The target is a DUF4224 domain-containing protein from Alcaligenaceae.

Target sequence: MPETSILLKRPELEELTGTKQPLRMAAWLERRHWVYEPPERRGEIPKVSRQHFEDRMSGKSTTPRRSGPRVDFFLTS

Starting antibody Fv, with each chain numbered sequentially: VH: EVKLQESGGGLVQPGGSMKLSCVASGFTFSDQDMSWVRQSPEKGLEWVAEIDNKAQNYATHYAESVKGKFIISRDDSKSRLYLQMNSLRAEDTGIYYCVLHDDDGWGILYWGQGTSVTVSS VL: DIQLTQSPAFMAASPGEKVTITCSVSSSVRFSFFHWYQQKSETSPKPWIYGTSNLASGVPVRFSGSGSGTSYSLTISSMEAEDAATYYCQQNLLYPYTFGGGTKLEIK

The two are predicted to dock like this:
Amino acid sequence: MPETSILLKRPELEELTGTKQPLRMAAWLERRHWVYEPPERRGEIPKVSRQHFEDRMSGKSTTPRRSGPRVDFFLTS
Amino acid sequence: EVKLQESGGGLVQPGGSMKLSCVASGFTFSDQDMSWVRQSPEKGLEWVAEIDNKAQNYATHYAESVKGKFIISRDDSKSRLYLQMNSLRAEDTGIYYCVLHDDDGWGILYWGQGTSVTVSS
Amino acid sequence: DIQLTQSPAFMAASPGEKVTITCSVSSSVRFSFFHWYQQKSETSPKPWIYGTSNLASGVPVRFSGSGSGTSYSLTISSMEAEDAATYYCQQNLLYPYTFGGGTKLEIK
């Protein structure tokens, strides 16, 4: 069976966001209303599910745009 | 060791112009986004402008209060950051810091010693 | 613009006393984009706490940071004379990056 991570890897986030800086990746995701978890420590990358990435890149909408706090994992507790 | 040294401050009359310079060493300057932050008794700390690195095509960002008046620029061959300040007013008075951001984006990692700008008639 | 409001603007504490400084943010920010700086008289600010709770290099372990959303705090578990300084909060999620007005902390 294929080895597929449930989260995007660093090279994939670099390609998606156009930056190597984790917090600039996170800001890029935030501005475009992606669902992600921000880094908690230096050296960590944002956590974006592969399913969410595939849905966004296929044109499917998984999360409506909001004017307030980001819709993310906080809402699924 | 990272070092940031500002210069070019001084006294200037309202409506005047001034160019600040910052000499950087201890890191690969062309890889880094650079900013100016100012400090005054009235407004405290205020981010002024940022210029992104070469890979980001030197994109610039400005605080609304200085947009159209100030021009941030850099010369990577000399490891220098600049701030051209035009149409100066009393509210632009303060200490201007050259700053280096954390590589990952976790805020400001290094601050220069600052250069003092006084706009007074 | 995201506004940061620090409280108190000024406080004094005796040696050994617990100190808490707060910063309210006008729009929710993620903890990764919230930072604290320390500035002593006649010197430049320096990084103190980044990403809400991570101590910068050389910061004593008596300092801690916490918070989420719109409410953040910096805590000193036991005040020491060298902790007298002005502390600033900052957000760098959205341009323009913004700072709190500062909290001047003195030793009694």
């Amino acid at each position: 069976m294929p080895e597929t991570s449930i989260l995007l890897k660093r090279p994939e986030l670099e390609e998606l966001t156009g930056t190597k800086q984790p917090l600039r990746m996170a800001a890029w995701l935030e501005r475009r209303h992606w669902v992600y978890e921000p880094p908690e420590r230096r050296g960590e990358i944002p956590k974006v599910s592969r399913q969410h990435f595939e849905d966004r890149m296929s044109g499917k909408s998984t999360t409506p745009r909001r004017s307030g706090p980001r819709v993310d994992f906080f809402l699924t507790s | 060791e990272v070092k940031l040294q500002e210069s070019g401050g001084g006294l200037v009359q309202p409506g005047g112009s001034m160019k600040l310079s910052c000499v950087a060493s201890g890191f690969t300057f062309s890889d880094q986004d650079m900013s100016w932050v100012r400090q005054s008794p009235e407004k405290g700390l205020e981010w002024v402008a940022e210029i992104d690195n070469k890979a980001q095509n030197y994109a610039t960002h400005y605080a609304e209060s200085v947009k159209g008046k100030f021009i941030i620029s850099r010369d990577d061959s000399k490891s220098r950051l600049y701030l051209q300040m035009n149409s100066l007013r009393a509210e632009d008075t303060g200490i201007y810091y050259c700053v280096l951001h954390d590589d990952d984006g976790w805020g400001i990692l290094y601050w220069g010693q600052g250069t003092s700008v006084t706009v007074s008639s | 613009d995201i506004q940061l409001t620090q409280s108190p603007a000024f406080m004094a504490a005796s040696p050994g006393e617990k100190v808490t400084i707060t910063c309210s943010v006008s729009s929710s920010v993620r903890f990764s984009f919230f930072h604290w700086y320390q500035q002593k008289s006649e010197t430049s600010p320096k990084p103190w706490i980044y990403g809400t709770s991570n101590l910068a290099s050389g910061v004593p372990v008596r300092f801690s940071g916490s918070g989420s959303g719109t409410s953040y705090s910096l805590t000193i578990s036991s005040m020491e004379a060298e902790d007298a300084a002005t502390y600033y909060c900052q957000q760098n999620l959205l341009y323009p990056y913004t700072f709190g007005g500062g909290t001047k902390l003195e030793i009694k």

All structures and binding outcomes described here are computed, not measured.

The first variant has histidine in place of light Arg30, in CDR-L1, and is predicted to bind more weakly than the starting design. The arginine donates a hydrogen bond to the backbone of target Tyr36 and rests against target Pro38. Histidine is shorter and may not reach that backbone, but the variant cannot be placed reliably on the target, so its contacts are unknown. The starting design remains the baseline.

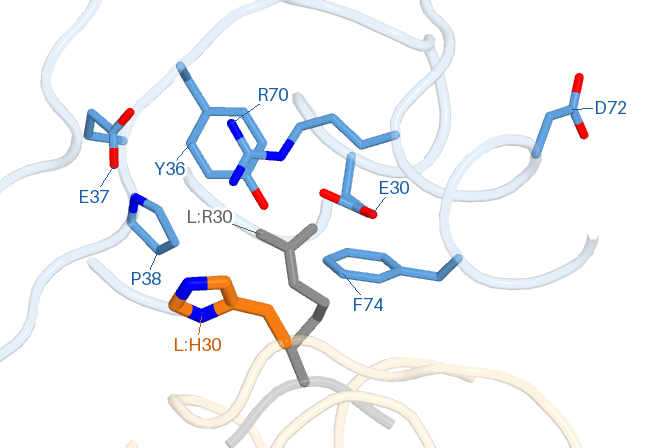
Histidine in place of light Arg30 near target Glu30, Tyr36 and Pro38, with the old side chain gray, the new one orange and target residues blue. Throughout, dashed lines are the polar contacts of just the one model drawn; some don't hold up in repeat predictions, and the text doesn't count them.

Threonine in place of light Arg30, alanine in place of light Ser32 and serine in place of light Asn92 are together predicted to be deleterious. In the baseline, Ser32 touches target Leu23 and hydrogen-bonds to the backbone of target Pro39, while Asn92 has no consistent contact. The variant removes both the arginine's guanidinium group and the hydroxyl at position 32, putting two backbone bonds at risk. Its binding mode is uncertain, and no single substitution can be blamed.

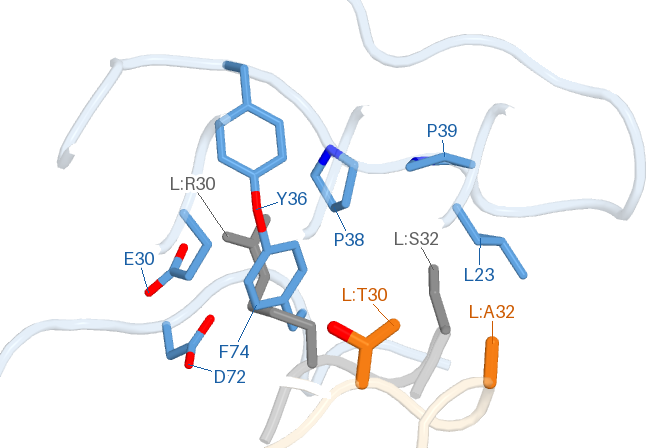
Threonine in place of light Arg30 and alanine in place of light Ser32, with target Leu23, Tyr36, Pro38 and Pro39.

The next variant combines glutamate in place of heavy Asp102, asparagine in place of heavy Asp104 and tyrosine in place of light Arg30. The predicted effect is negative. Both aspartates lie in CDR-H3. Asp102 forms a salt bridge with target Arg42, while Asp104 lies against target Pro22, pairs backbone to backbone with target Leu23 and hydrogen-bonds to the backbone of target Gly43. The heavy-chain changes look conservative, but one lengthens a salt-bridge partner and the other removes a charge. No dependable model of the complex emerges to show which substitution matters.

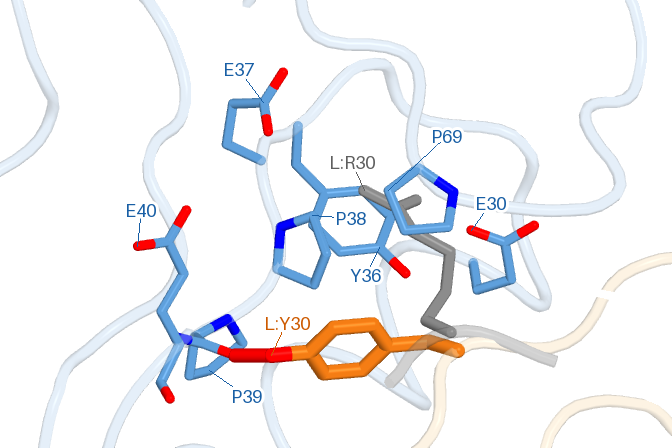
Tyrosine in place of light Arg30, with target Glu30, Tyr36 and Pro38.

With aspartate in place of light Phe33, the antibody is predicted to bind more weakly. The phenyl ring covers Leu23, Ala26 and Ala27, a nonpolar patch on a target helix. The variant's position on the target is unresolved, but the chemistry suggests a mismatch: a small carboxylate would cover less of the patch and shed water without gaining a charged partner. The baseline keeps its phenylalanine.

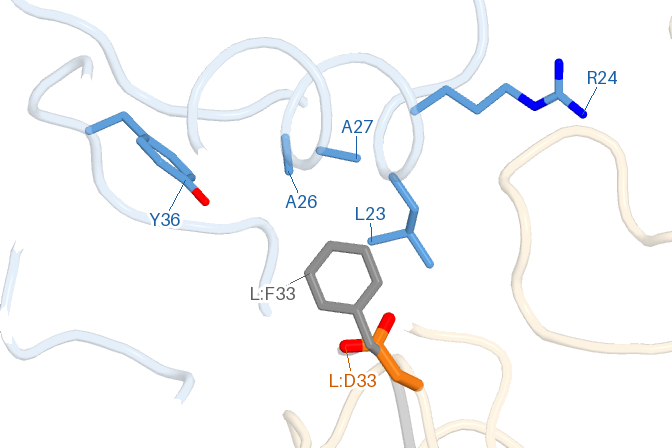
Aspartate in place of light Phe33, with target Leu23, Ala26 and Ala27.

Glutamine in place of heavy Asp104 is predicted to bind much more tightly. It preserves the contacts with target Pro22, Leu23 and Gly43, and also packs against target Arg42. Other contacts appear as well: heavy Asp33 hydrogen-bonds to target Gln21, heavy Asp103 forms a salt bridge with Arg42, and light Leu93 meets target Ala27.

A plausible reading is that the longer, neutral side chain fits along Arg42 and relieves crowding of negative charge in a run of three aspartates, letting its neighbours settle. This variant becomes the baseline.

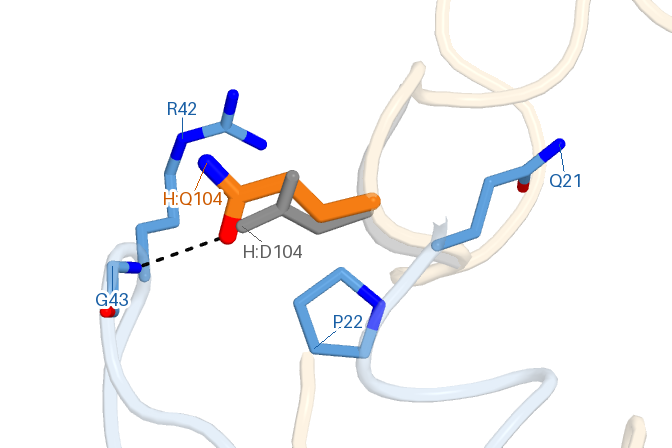
Glutamine in place of heavy Asp104, with target Gln21, Pro22, Arg42 and Gly43.

Histidine in place of heavy Gln104 is predicted to be strongly deleterious, and the variant has no well-defined placement on the target. Histidine can also make hydrogen bonds and is usually neutral, so removing the original charge seems not to be enough. Its rigid ring may be unable to lie between target Pro22 and Arg42 while reaching Gly43, as the flexible glutamine does. Gln104 stays.

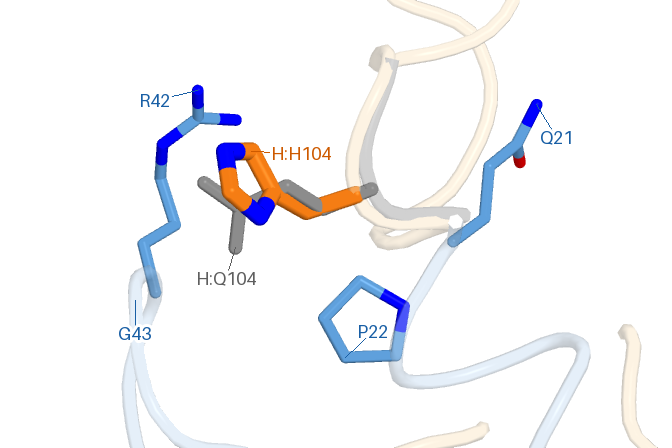
Histidine in place of heavy Gln104, with target Pro22, Arg42 and Gly43.

For proline in place of light Arg30, the predicted effect is positive. In the current baseline the arginine lies against target Glu30 and Pro38 and forms a salt bridge with Glu30. Proline keeps only the packing against Glu30, so the contacts do not explain the gain.

Proline restricts the backbone and may hold CDR-L1 in a useful shape, which histidine, threonine and tyrosine would not do in the same way. Those residues were tried before Gln104 was present, however, so the comparison is imperfect. Pro30 is carried forward.

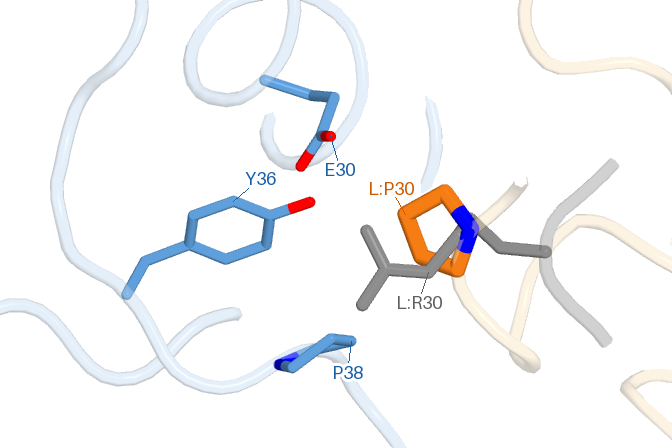
Proline in place of light Arg30, with target Glu30, Tyr36 and Pro38.

Three substitutions are then made in heavy CDR-H3: phenylalanine in place of His101, glutamate in place of Asp103 and aspartate in place of Gln104. The variant is predicted to bind much more weakly. His101 has no regular contact with the target, but Asp103 and Gln104 both engage target Arg42. Undoing the favorable glutamine substitution probably contributes, although without a trustworthy model of the complex its share cannot be separated from the others.

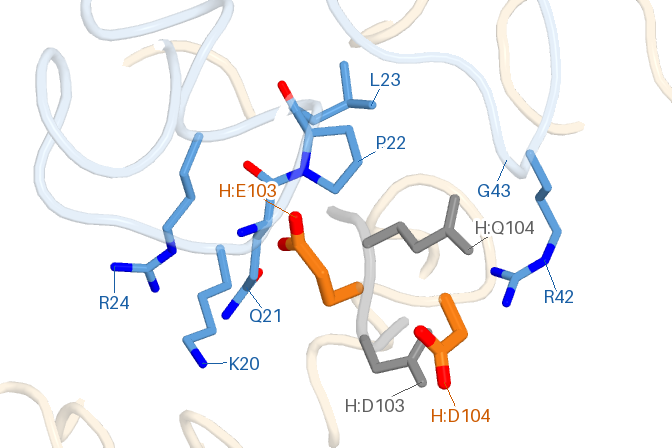
Aspartate in place of heavy Gln104 and glutamate in place of heavy Asp103, laid onto the baseline's pose near target Pro22, Leu23, Arg42 and Gly43.

Glutamine in place of heavy Asp52, isoleucine in place of light Val29 and tryptophan in place of light Tyr97 are jointly predicted to be beneficial. Asp52, in CDR-H2, forms a salt bridge with target Arg24, whereas the glutamine only grazes that residue. Trp97, in CDR-L3, brushes Arg24 where the tyrosine had no lasting contact. Neither residue at position 29 engages the target consistently.

The antibody also shifts on the target. A better overall fit may outweigh the lost salt bridge, but the local contacts do not account for the result and no one substitution can take the credit. All three enter the baseline.

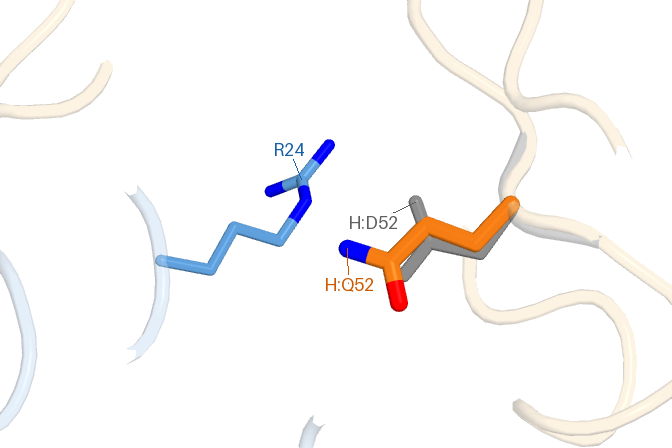
Glutamine in place of heavy Asp52 beside target Arg24, with the previous binder laid onto the new pose.

A variant with aspartate in place of heavy Gln104, valine in place of light Ile29 and tyrosine in place of light Phe31 is predicted to bind more weakly. Tyr31 retains the ring's packing on target Pro38 and Glu40 and adds a hydrogen bond to the Pro38 backbone. Val29, like isoleucine, makes no steady contact. Asp104 keeps the contacts with target Pro22, Leu23 and Gly43 but no longer lies against Arg42, and the pose moves. The result fits the preference for glutamine at 104 and leaves the tyrosine's own effect unknown. The baseline is unchanged.

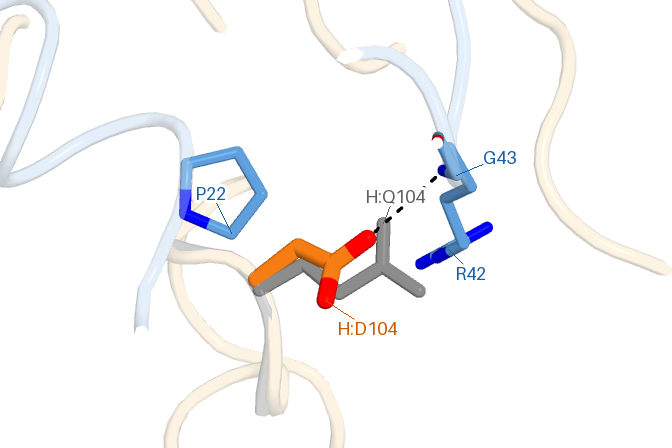
Aspartate in place of heavy Gln104 near target Pro22, Arg42 and Gly43, with the previous binder laid onto the new pose.

Tryptophan in place of light Ser53, in CDR-L2, is predicted to be neutral. The serine has no persistent contact, while the indole reaches target Glu40. Resting a large ring against a charged, probably exposed side chain may bury too little nonpolar surface to help. The substitution is not adopted.

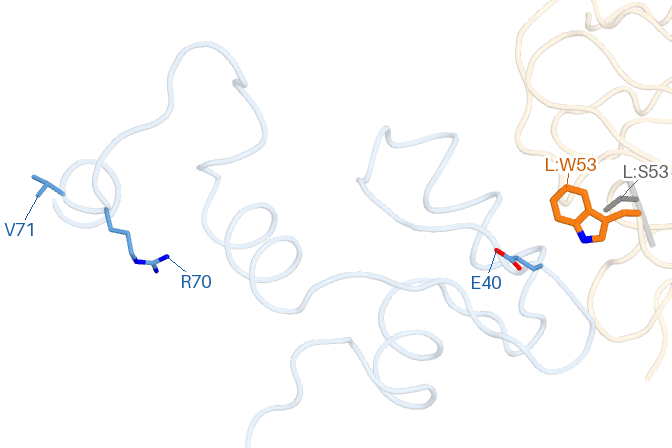
Tryptophan in place of light Ser53, with target Glu40, Arg70 and Val71.

The predicted effect of isoleucine in place of light Phe31 is negative. Phenylalanine lies against target Pro38 and Glu40, and isoleucine holds on to neither. Since tyrosine also maintained these contacts, the position seems to need the reach and flat face of an aromatic ring, a common partner for proline. Hydrophobicity alone appears insufficient, and Phe31 is retained.

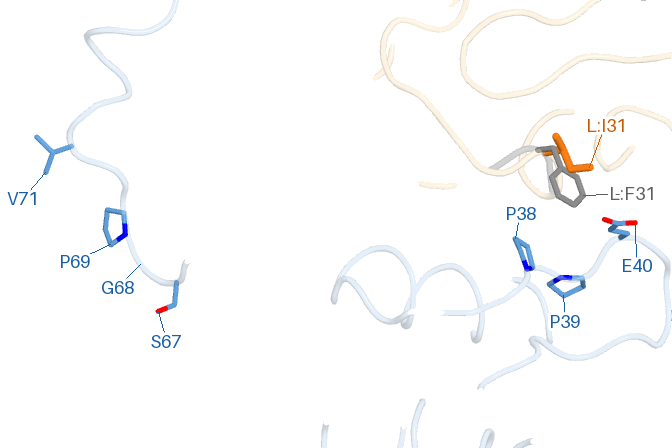
Isoleucine in place of light Phe31, with target Pro38, Pro39 and Glu40.

With glycine in place of light Ser32, binding is predicted to be much weaker. The hydrogen bond to the backbone of target Pro39 disappears, leaving only a faint contact with target Leu23. The antibody shifts, and neighbouring light Phe31 loses its packing on target Pro38. The serine probably anchors this stretch of CDR-L1, and glycine both removes the hydroxyl and loosens the backbone. The earlier variant containing alanine here also lacked the hydroxyl and lost ground. Ser32 stays.

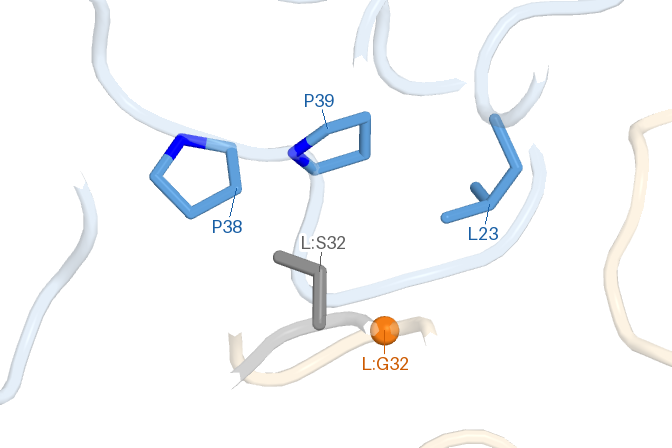
Glycine in place of light Ser32, with target Leu23, Pro38 and Pro39.

Glutamate in place of heavy Asp103, aspartate in place of heavy Gln104 and phenylalanine in place of light Tyr95 are predicted to be deleterious in combination. Glu103 keeps the charge but loses the salt bridge with target Arg42, merely skimming target Gln21. Asp104 again gives up the packing on Arg42. Phe95, lacking a hydroxyl, cannot make the tyrosine's hydrogen bond to target Arg24. Light Tyr50 gains a hydrogen bond to Arg42, which apparently does not compensate. Each substitution removes a contact with an arginine, so any of them could contribute, and none is kept.

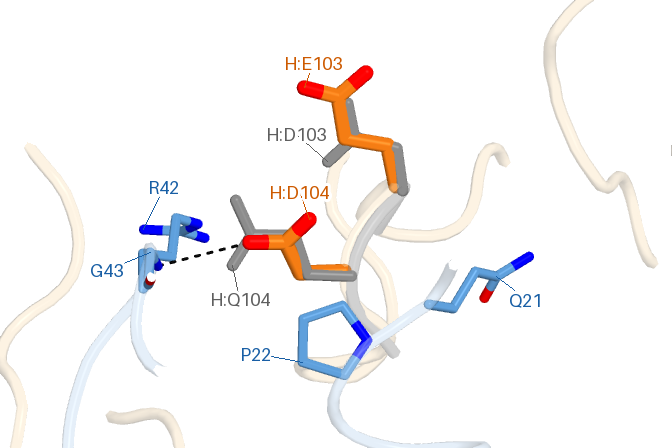
Aspartate in place of heavy Gln104 and glutamate in place of heavy Asp103, with target Gln21, Pro22, Arg42 and Gly43.

Phenylalanine in place of light Leu55 leaves predicted binding essentially unchanged. Neither side chain at this CDR-L2 position makes steady contact with the target, so the larger ring presumably has nothing to offer the interface. The baseline keeps leucine.

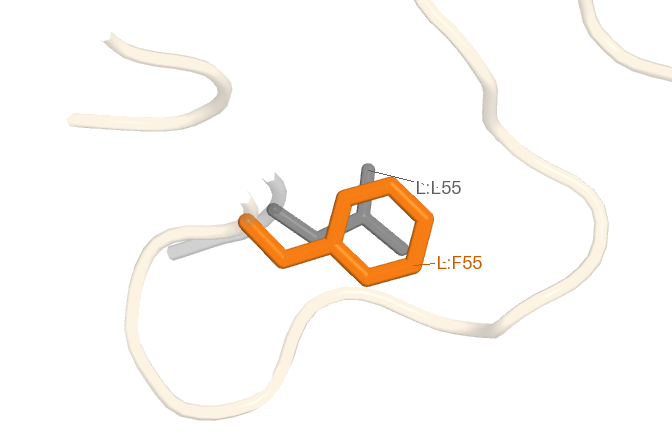
Phenylalanine in place of light Leu55, with the previous binder laid onto the new pose and no target residue close enough to draw.

The best design overall carries heavy Gln52 and Gln104 with light Ile29, Pro30 and Trp97. It is predicted to bind much more tightly than the starting antibody, and its interface is modelled with confidence.

Final sequence: VH: EVKLQESGGGLVQPGGSMKLSCVASGFTFSDQDMSWVRQSPEKGLEWVAEIQNKAQNYATHYAESVKGKFIISRDDSKSRLYLQMNSLRAEDTGIYYCVLHDDQGWGILYWGQGTSVTVSS VL: DIQLTQSPAFMAASPGEKVTITCSVSSSIPFSFFHWYQQKSETSPKPWIYGTSNLASGVPVRFSGSGSGTSYSLTISSMEAEDAATYYCQQNLLYPWTFGGGTKLEIK

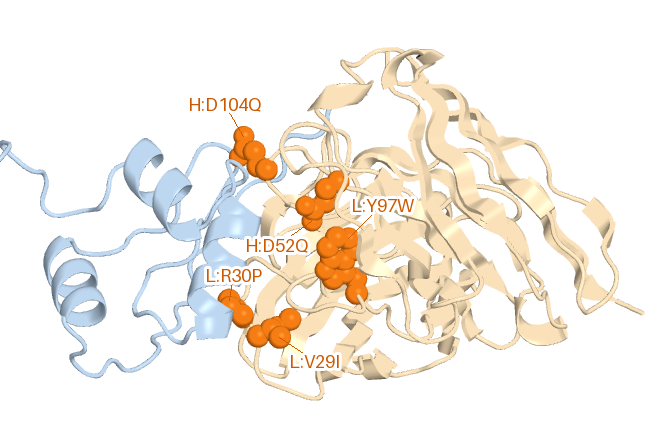
The final complex, with the target pale blue, the binder pale orange and side chains that differ from the start shown as orange spheres.

The predictions favor a binder that surrounds two target arginines and fits the loop and helix beside them. Target Arg42 takes salt bridges from heavy Asp102 and Asp103, with packing from heavy Gln104, heavy Trp106 and light Tyr50. Target Arg24 pairs with heavy Asp33 and Glu50 and hydrogen-bonds to light Tyr95. At heavy 104, the long, neutral, flexible glutamine is clearly preferred to aspartate or histidine.

Heavy Trp106 spans target Leu23 and the loop from Pro39 to Arg42. Along CDR-L1, the models favor proline at 30, an aromatic ring at 31 against target Pro38 and Glu40, serine at 32 for the Pro39 backbone, and a nonpolar ring at 33 over target Leu23, Ala26 and Ala27. Light Leu93 and Leu94 extend the packing along the helix, while heavy Gln56 and light Asn54 bond to the backbones of target Gly18 and Glu40.

The predictions argue against putting a negative charge on the nonpolar helix patch, replacing the ring at light 31 with a branched side chain, or removing the hydroxyl at light 32. Extra bulk at light 53 or 55 brings no predicted gain.